# Reshaping a minibinder against dihydrofolate reductase

The binder covers a largely helical surface rich in arginine and lysine, with a tyrosine and a histidine among the positive charges. This surface belongs to dihydrofolate reductase, an enzyme of folate metabolism, from the Bacteroidota/Chlorobiota group.

Target sequence: MVKEKLKRIIISAVSANGVIGSNNKIPWHSKEELKHFKNTTFGHPVLMGRKTFQSLDNVLEGRLNIVISARKITDKNVLTFSSVGKAYQYLRKNKYEKVYICGGGRIYRNTVRHAEEMIISWMNFNTQGNIYFPKINKAKWKIINEEQFKDFVVKYYLRI

The binder has 81 residues and meets the target with two helices, mostly through acidic side chains.

Starting design: SELEEKLENLEEEYELFVRDMRDIAEEYQGVLEEARAAASSSSSGSSSESRAEIRRELQEIIEDVTDAIAAFLEAVQDFLQ

Here is the predicted structure of the unmutated complex.
Amino acid sequence: MVKEKLKRIIISAVSANGVIGSNNKIPWHSKEELKHFKNTTFGHPVLMGRKTFQSLDNVLEGRLNIVISARKITDKNVLTFSSVGKAYQYLRKNKYEKVYICGGGRIYRNTVRHAEEMIISWMNFNTQGNIYFPKINKAKWKIINEEQFKDFVVKYYLRI
Amino acid sequence: SELEEKLENLEEEYELFVRDMRDIAEEYQGVLEEARAAASSSSSGSSSESRAEIRRELQEIIEDVTDAIAAFLEAVQDFLQ
Repeated sequence: MVKEKLKRIIISAVSANGVIGSNNKIPWHSKEELKHFKNTTFGHPVLMGRKTFQSLDNVLEGRLNIVISARKITDKNVLTFSSVGKAYQYLRKNKYEKVYICGGGRIYRNTVRHAEEMIISWMNFNTQGNIYFPKINKAKWKIINEEQFKDFVVKYYLRI
Repeated sequence: SELEEKLENLEEEYELFVRDMRDIAEEYQGVLEEARAAASSSSSGSSSESRAEIRRELQEIIEDVTDAIAAFLEAVQDFLQ
């Protein structure tokens, strides 16, 4: 009998041309997408890179904020780990059922192969940026649900 | 027990490492197929762009392998402490 395992879920908002970010600016904003993100992740751990965390106005309320950084972040509402592996060990030891992986680009690239599920908001527009979501291998991922919004569609992926 | 917990952590990290290496190997095979297709249908203009794309893909594979190995070595070091 396999004990319950930590479920790793990627969550992302991606432009039609694959952009997830820019060094200097958030490339878009959508109140509906932010609400979807909050509703999906609330009450669960969220894991992100240092730059993604620094782009937030505030710590993500109602969620355990985990930041991957070589340097410790001095905020009492944040746990810092030097690697995703150390973060996974902490989460397994403390019996968390799932973690939402929220970027940025290096984090997504290092974790897409670990994830059991992806929840991706595909925006209906192209945008300029220099940070891209990793290419999705369609042989390893099956779309199991879609949810249409005015400016984006959320696609739910399950690993085959 | 503490030893059992440490062994379970190492075992899961090993499973992630194996998945990483399998996926990376498949990506590499895809790059090889792309390179073969470019070589057999090359016209002088598209050959330069194809080589640049293949280089970027190979560099990404190198980084992914390096990261996967580093993550597993960290897991082994944590187990030995």

All structures and binding outcomes here are computed predictions, not measurements. Each trial makes substitutions in the best design so far and is compared with it.

## Trial 1: E12->R/E63->Y

E12, on the binder's first helix, forms salt bridges with target R8 and R92 and rests against the latter. E63, on the second helix, pairs with target R109.

The variant is predicted to bind the target far worse, and the starting design stays. It has no reliable bound structure in which to read new contacts. Arginine at position 12 would face the positive charges that glutamate attracts, so repulsion is a plausible cause, though the bulky tyrosine could contribute.

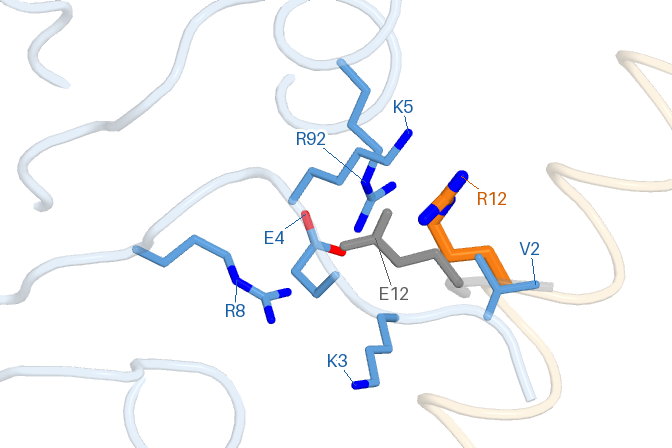
E12->R near target K5, R8 and R92, with the old side chain in gray, the new one in orange and target residues in blue. These views use one predicted model apiece and draw its polar contacts as dashes; some don't hold up in repeat predictions, and the text doesn't count them.

## Trial 2: E13->D/D20->K

Both positions lie on the binder's first helix, where E13 pairs with target R92 and D20 hydrogen-bonds to target H114.

With these substitutions, the binder is expected to bind much less avidly, so neither is kept. Its placement on the target becomes uncertain. Lysine cannot accept a hydrogen bond as aspartate does and brings positive charge to a positive surface, while D13 may be too short for its partner. Either could explain the loss.

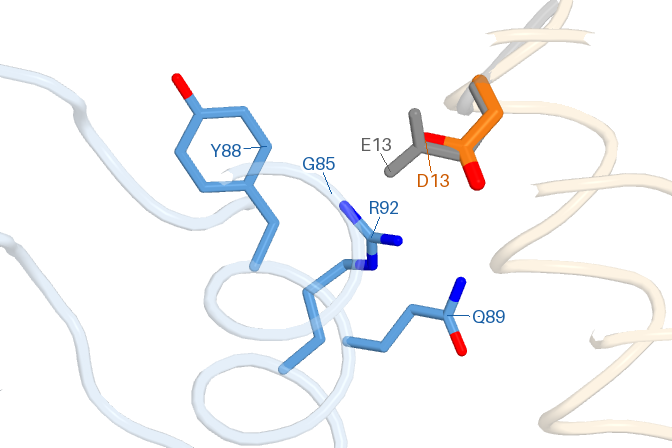
E13->D, laid onto the earlier design's pose, near target G85, Y88, Q89 and R92.

## Trial 3: E60->N/E63->N

On the second helix, E60 lies against target R109 and E63 forms a salt bridge with it. Both become shorter, neutral amides.

The predicted outcome for engagement of the target is an improvement, and this becomes the best design so far. Binder N60 still touches target R109, N63 has no lasting contact, and binder D78 loses its hydrogen bond to target Q89. These contacts do not explain the gain, but they suggest that the salt bridge from position 63 is dispensable.

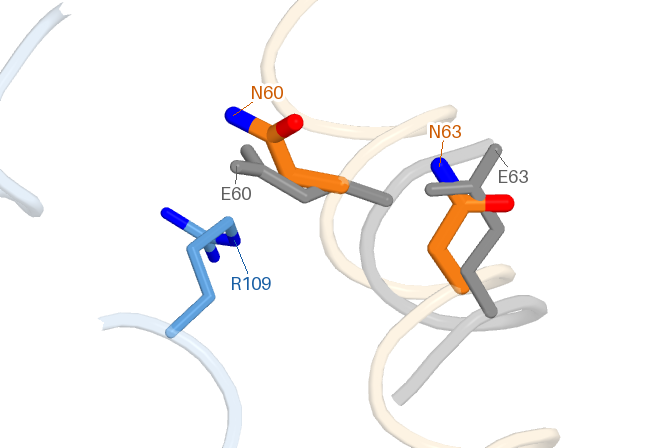
E60->N/E63->N beside target R109.

## Trial 4: E5->I/E15->K

E5, near the beginning of the first helix, rests against target K93. E15, farther along, pairs with target K5 in the starting design.

These substitutions are expected to weaken the complex greatly and are dropped. No trustworthy arrangement of the two proteins emerges. Removing two acids and adding a lysine probably erodes attraction to the basic surface, although the share of each substitution is unknown.

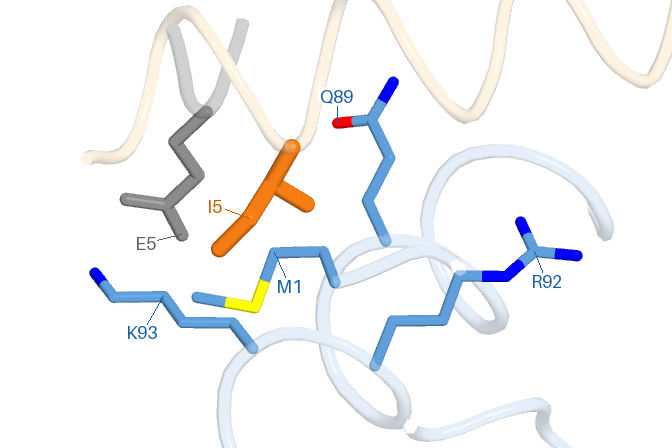
E5->I with target M1, Q89, R92 and K93.

## Trial 5: D64->Y/D67->L

In the second helix, D64 bridges target R109 and R113, also packing against R113. Binder D67 pairs with target R106 and touches target N110.

The predicted verdict is a severely impaired binder, so both aspartates stay. The variant cannot be placed with confidence. Tyrosine and leucine would put uncharged bulk against a cluster of arginines, which likely needs negative partners nearby.

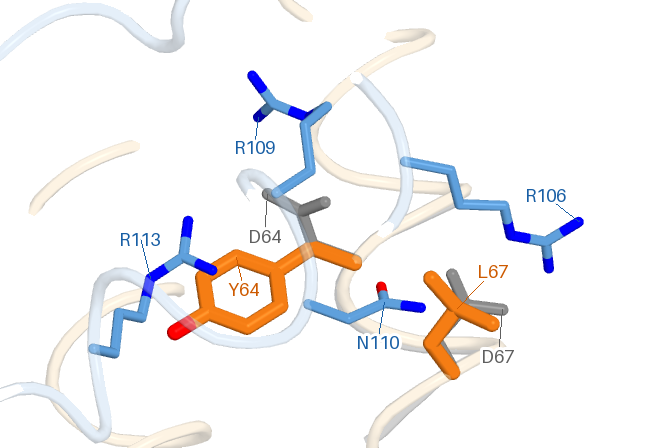
D64->Y/D67->L, laid onto the earlier design's pose, with target R106, R109, N110 and R113.

## Trial 6: E26->D

E26, on the first helix, forms a salt bridge with target K140. Aspartate has the same charge and one methylene group less.

The E26->D variant is predicted to bind far worse and is set aside. D26 still pairs with target K140, while binder N60, on the other helix, loses contact with target R109. Perhaps the shorter acid holds its partner only by shifting the binder, but the contacts alone hardly account for so large a loss.

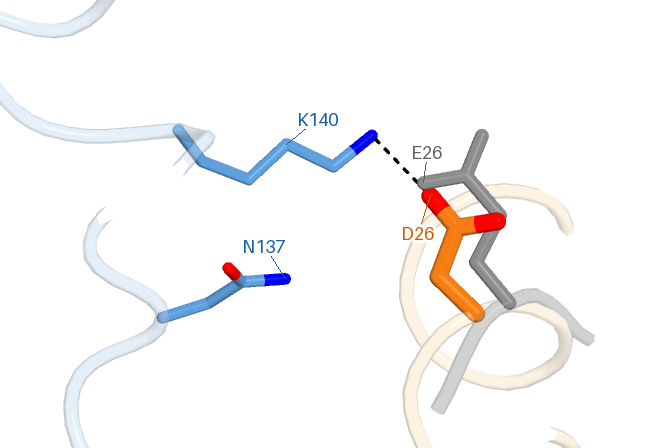
E26->D near target N137 and K140.

## Trial 7: E12->I/D20->S

In the best design so far, binder E12 pairs with target K5 and leans on target R92. Binder D20 hydrogen-bonds to target H114.

With this pair, the binder is predicted to bind less avidly, and neither substitution is carried forward. I12 settles against target G85 and Q89, while S20 only grazes target R113 and H114. Binder N9 loses its contacts with target Q89 and R92, and binder R19 loses its hydrogen bond to the backbone of target R113. The new packing apparently fails to offset this loosening along the first helix, which cannot be assigned to either substitution alone.

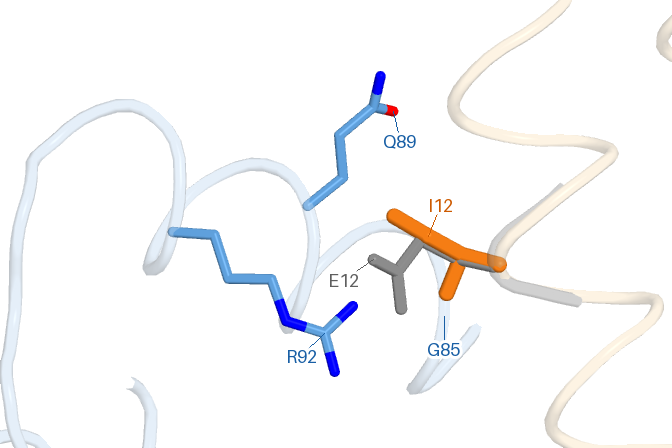
E12->I, with the old binder laid onto the new pose, near target G85, Q89 and R92.

## Trial 8: E8->D/E26->Q

On the first helix, E8 has no persistent partner on the target, whereas E26 pairs with target K140.

The computed outcome is a large loss, and both glutamates remain. The bound arrangement is too uncertain to inspect. Glutamine keeps roughly the length of glutamate without its charge, so a missing salt bridge is a reasonable suspect. Aspartate also favors helices less than glutamate, which could matter even at a position without contacts.

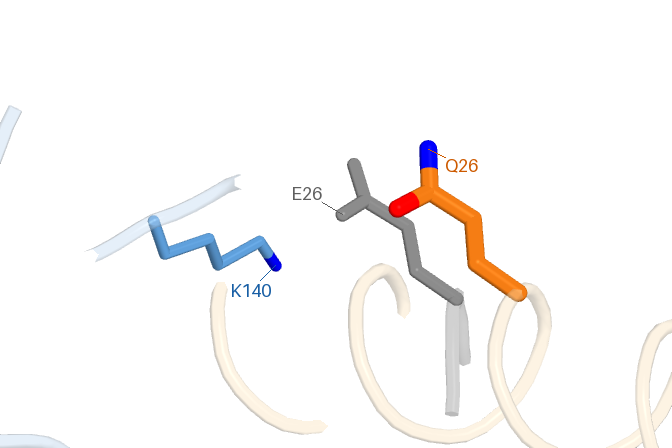
E26->Q beside target K140.

## Trial 9: E8->R/N9->Y

Binder E8 makes no steady contact, but its neighbor N9 touches target Q89 and hydrogen-bonds to target R92.

The pair is expected to weaken the complex sharply and is discarded. No dependable binding geometry results. Tyrosine may be too large for the space asparagine occupies, and R8 on the binder could be repelled by the positive surface without touching it.

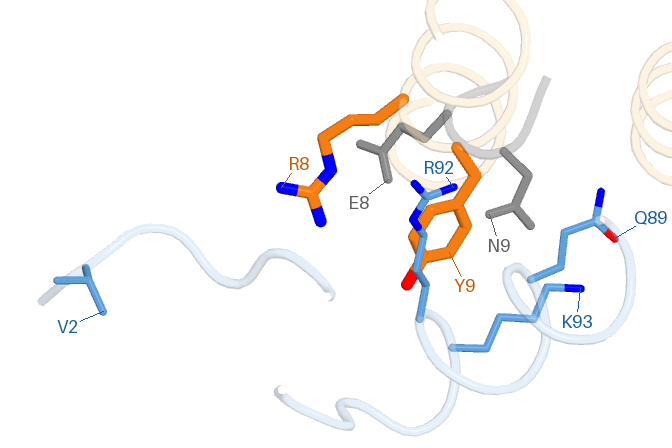
E8->R/N9->Y with target V2, Q89, R92 and K93.

## Trial 10: N9->D/V65->Y

Binder N9, which contacts target Q89 and R92, becomes an acid of similar size. V65, on the second helix, has no regular contact with the target.

The verdict from the prediction is a greatly impaired binder, leaving the best design so far unchanged. New contacts cannot be assigned. Charge alone would seem to favor aspartate here, but it lacks the hydrogen-bond donor of the amide. Alternatively, Y65 may disturb how the binder's helices fit together.

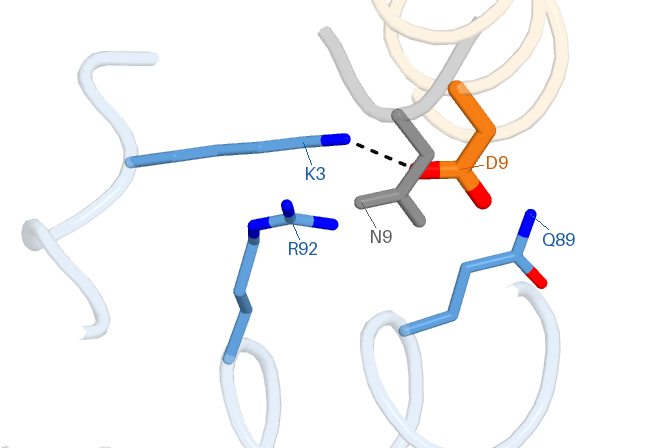
N9->D near target K3, Q89 and R92.

## Trial 11: D23->E

D23, on the first helix, lies against target R113 and forms salt bridges with target K140 and R159. Glutamate lengthens it by a methylene group.

The D23->E variant is predicted to bind better and becomes the best design so far, retaining N60 and N63. E23 keeps the contact with target R113 and the bridge to R159, and now packs against K140 instead of forming a salt bridge with it. The longer chain may fit more comfortably among these partners, and glutamate's greater preference for helices could help.

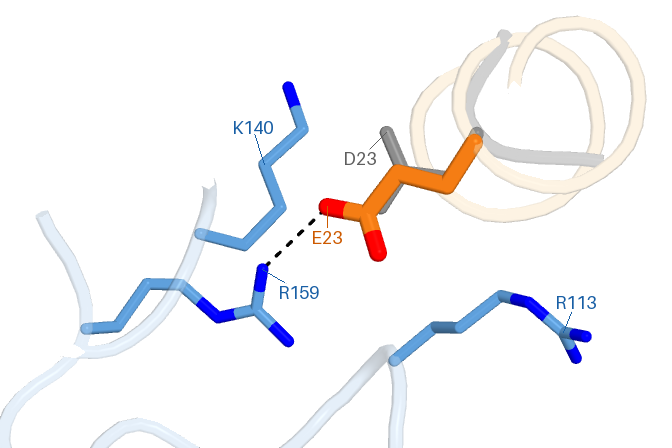
D23->E among target R113, K140 and R159.

## Trial 12: E5->D/D64->E

Binder E5 now forms a salt bridge with target K93, and binder D64 bridges target R109 and R113. One acid is shortened and the other lengthened.

With these substitutions, the binder is expected to bind far less avidly, and neither is adopted. The variant finds no convincing position on the target. Since charge is unchanged, geometry is the likelier cause: D5 may fall short of its lysine, or E64 may fit poorly between its arginines.

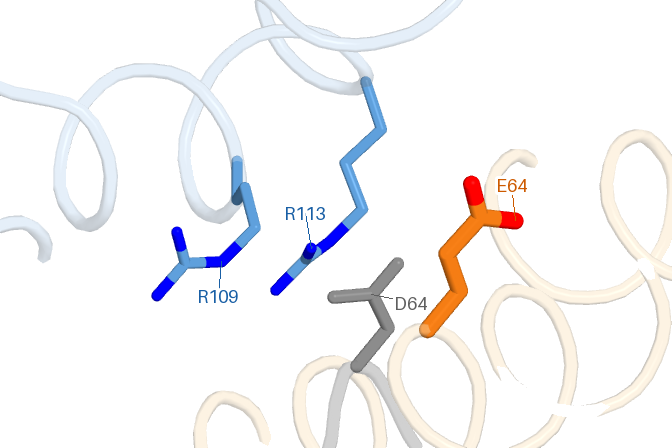
D64->E beside target R109 and R113.

## Trial 13: E5->L/E26->I

E5 and E26 lie far apart on the first helix, paired with target K93 and K140 respectively. Both become hydrophobic.

The predicted outcome for engagement is a heavy loss, so the acids are retained. The complex is poorly defined. Neither new side chain can form a salt bridge, which may leave the helix less firmly held, though this trial cannot separate their effects.

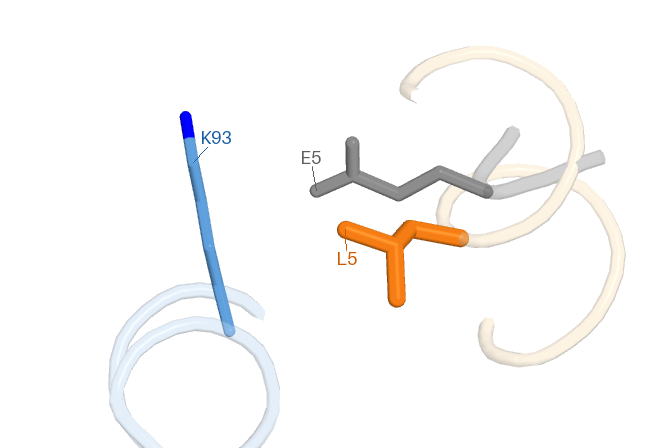
E5->L beside target K93.

## Trial 14: R19->D/D64->Y

Binder R19 hydrogen-bonds to the backbone of target R113 while sitting near the like charge of target R159. Binder D64 pairs with the side chains of target R109 and R113.

This combination is expected to weaken the complex greatly and is left behind. No reliable pose shows whether D19 finds a partner. Any relief of repulsion seems outweighed by losing the backbone hydrogen bond, the acid at position 64, or both. D64->Y also appears in trial 5, but in neither trial alone.

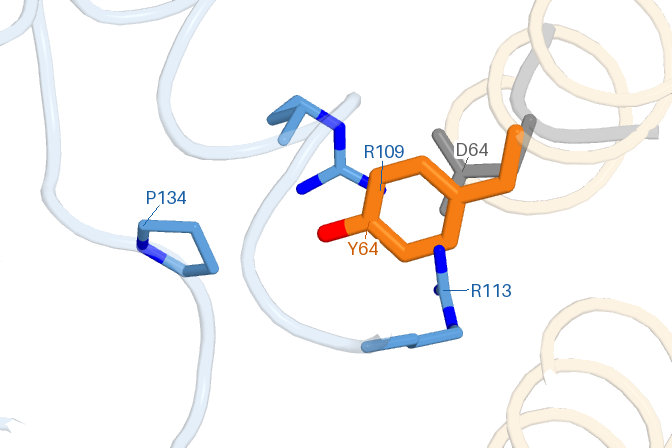
D64->Y, laid onto the earlier design's pose, with target R109, R113 and P134.

## Trial 15: L16->I

L16, on the first helix, nestles against the rings of target Y88 and H114. Isoleucine has the same atoms but branches closer to the backbone.

The predicted verdict is a much impaired binder, and leucine stays. The variant's placement is unresolved. Because size and hydrophobicity barely change, the site probably depends on the shape of leucine, whose branched tip can extend toward both rings.

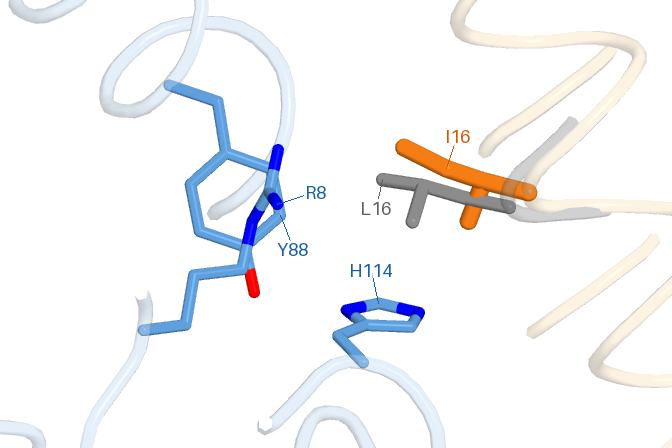
L16->I, laid onto the earlier design's pose, near target R8, Y88 and H114.

## Trial 16: E26->I

Binder E26, the partner of target K140, becomes isoleucine, this time with binder E5 intact.

The E26->I variant is predicted to bind far worse and is not kept. It again lacks a credible bound structure, so this substitution suffices for a loss like that in trial 13. Taken with the aspartate and glutamine variants, it suggests that position 26 needs both the charge and the reach of glutamate.

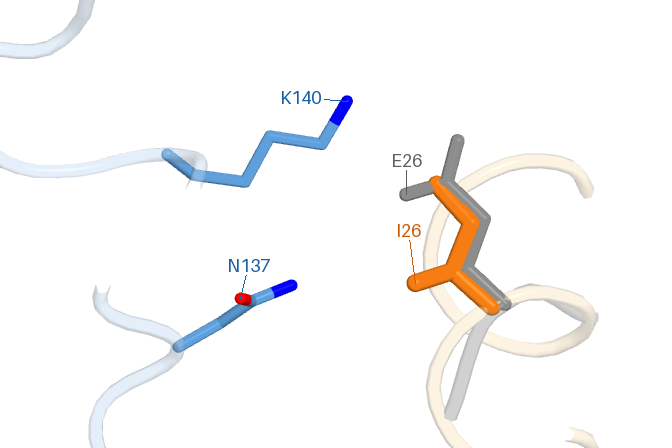
E26->I, laid onto the earlier design's pose, near target N137 and K140.

## Trial 17: E12->F/D78->E

In the best design so far, binder E12 touches target R92 without forming a salt bridge. D78, near the end of the second helix, pairs with target K86.

With these substitutions, the binder is expected to bind more avidly, and both are kept. F12 lies against target Y88, Q89 and R92, and E78 preserves the bridge to K86. Binder D20 also gains packing against target H114, as does binder D64 against target R109. An aromatic ring plausibly covers the patch around Y88 better than an unpaired acid, but the longer E78 may share the credit.

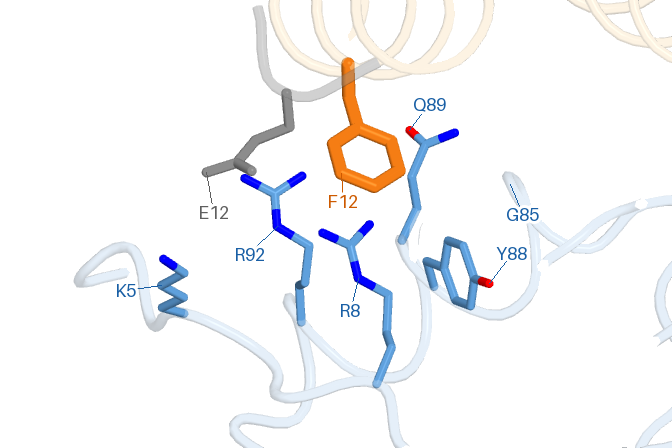
E12->F with target K5, R8, G85, Y88, Q89 and R92.

## The resulting design

The best design overall comes from trial 17 and carries E12->F/D23->E/E60->N/E63->N/D78->E. It is predicted to bind far better than the start, with a confidently modelled interface.

Final sequence: SELEEKLENLEFEYELFVRDMREIAEEYQGVLEEARAAASSSSSGSSSESRAEIRRELQNIINDVTDAIAAFLEAVQEFLQ

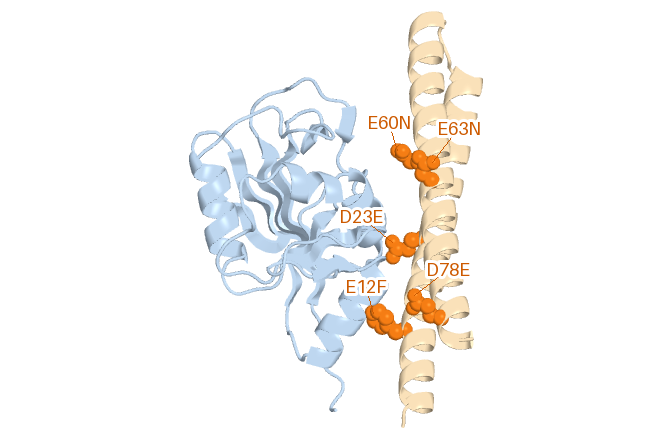
The whole final complex, with the target in pale blue, the binder in pale orange and side chains that differ from the start as orange spheres.

## What this target wants from a binder

The predictions favor acids of particular lengths facing the target's basic residues. On the binder's first helix, single substitutions support glutamate at position 23, against target R113, K140 and R159, and at position 26, paired with K140. On the second helix, aspartates at 64 and 67 meet target R106, R109 and R113, although the evidence for them comes from paired substitutions. Binder E5 and E78 extend the pattern to target K93 and K86. Binder E27, E34 and E74 also form modelled salt bridges but are untested.

Among these charges, the predictions favor well-shaped packing around target Y88 and H114: leucine at binder position 16 and, in combination with E78, phenylalanine at 12. Binder N9, R19 and D20 supply hydrogen bonds nearby. Not every acid is needed, since neutral asparagines are favored together at 60 and 63.

The predictions disfavor variants that turn first-helix acids into lysine or arginine, or put hydrophobic residues at 26, 64 and 67. They also caution against assuming that a similar side chain is a safe one, because E26->D and L16->I each bring a large predicted loss on their own.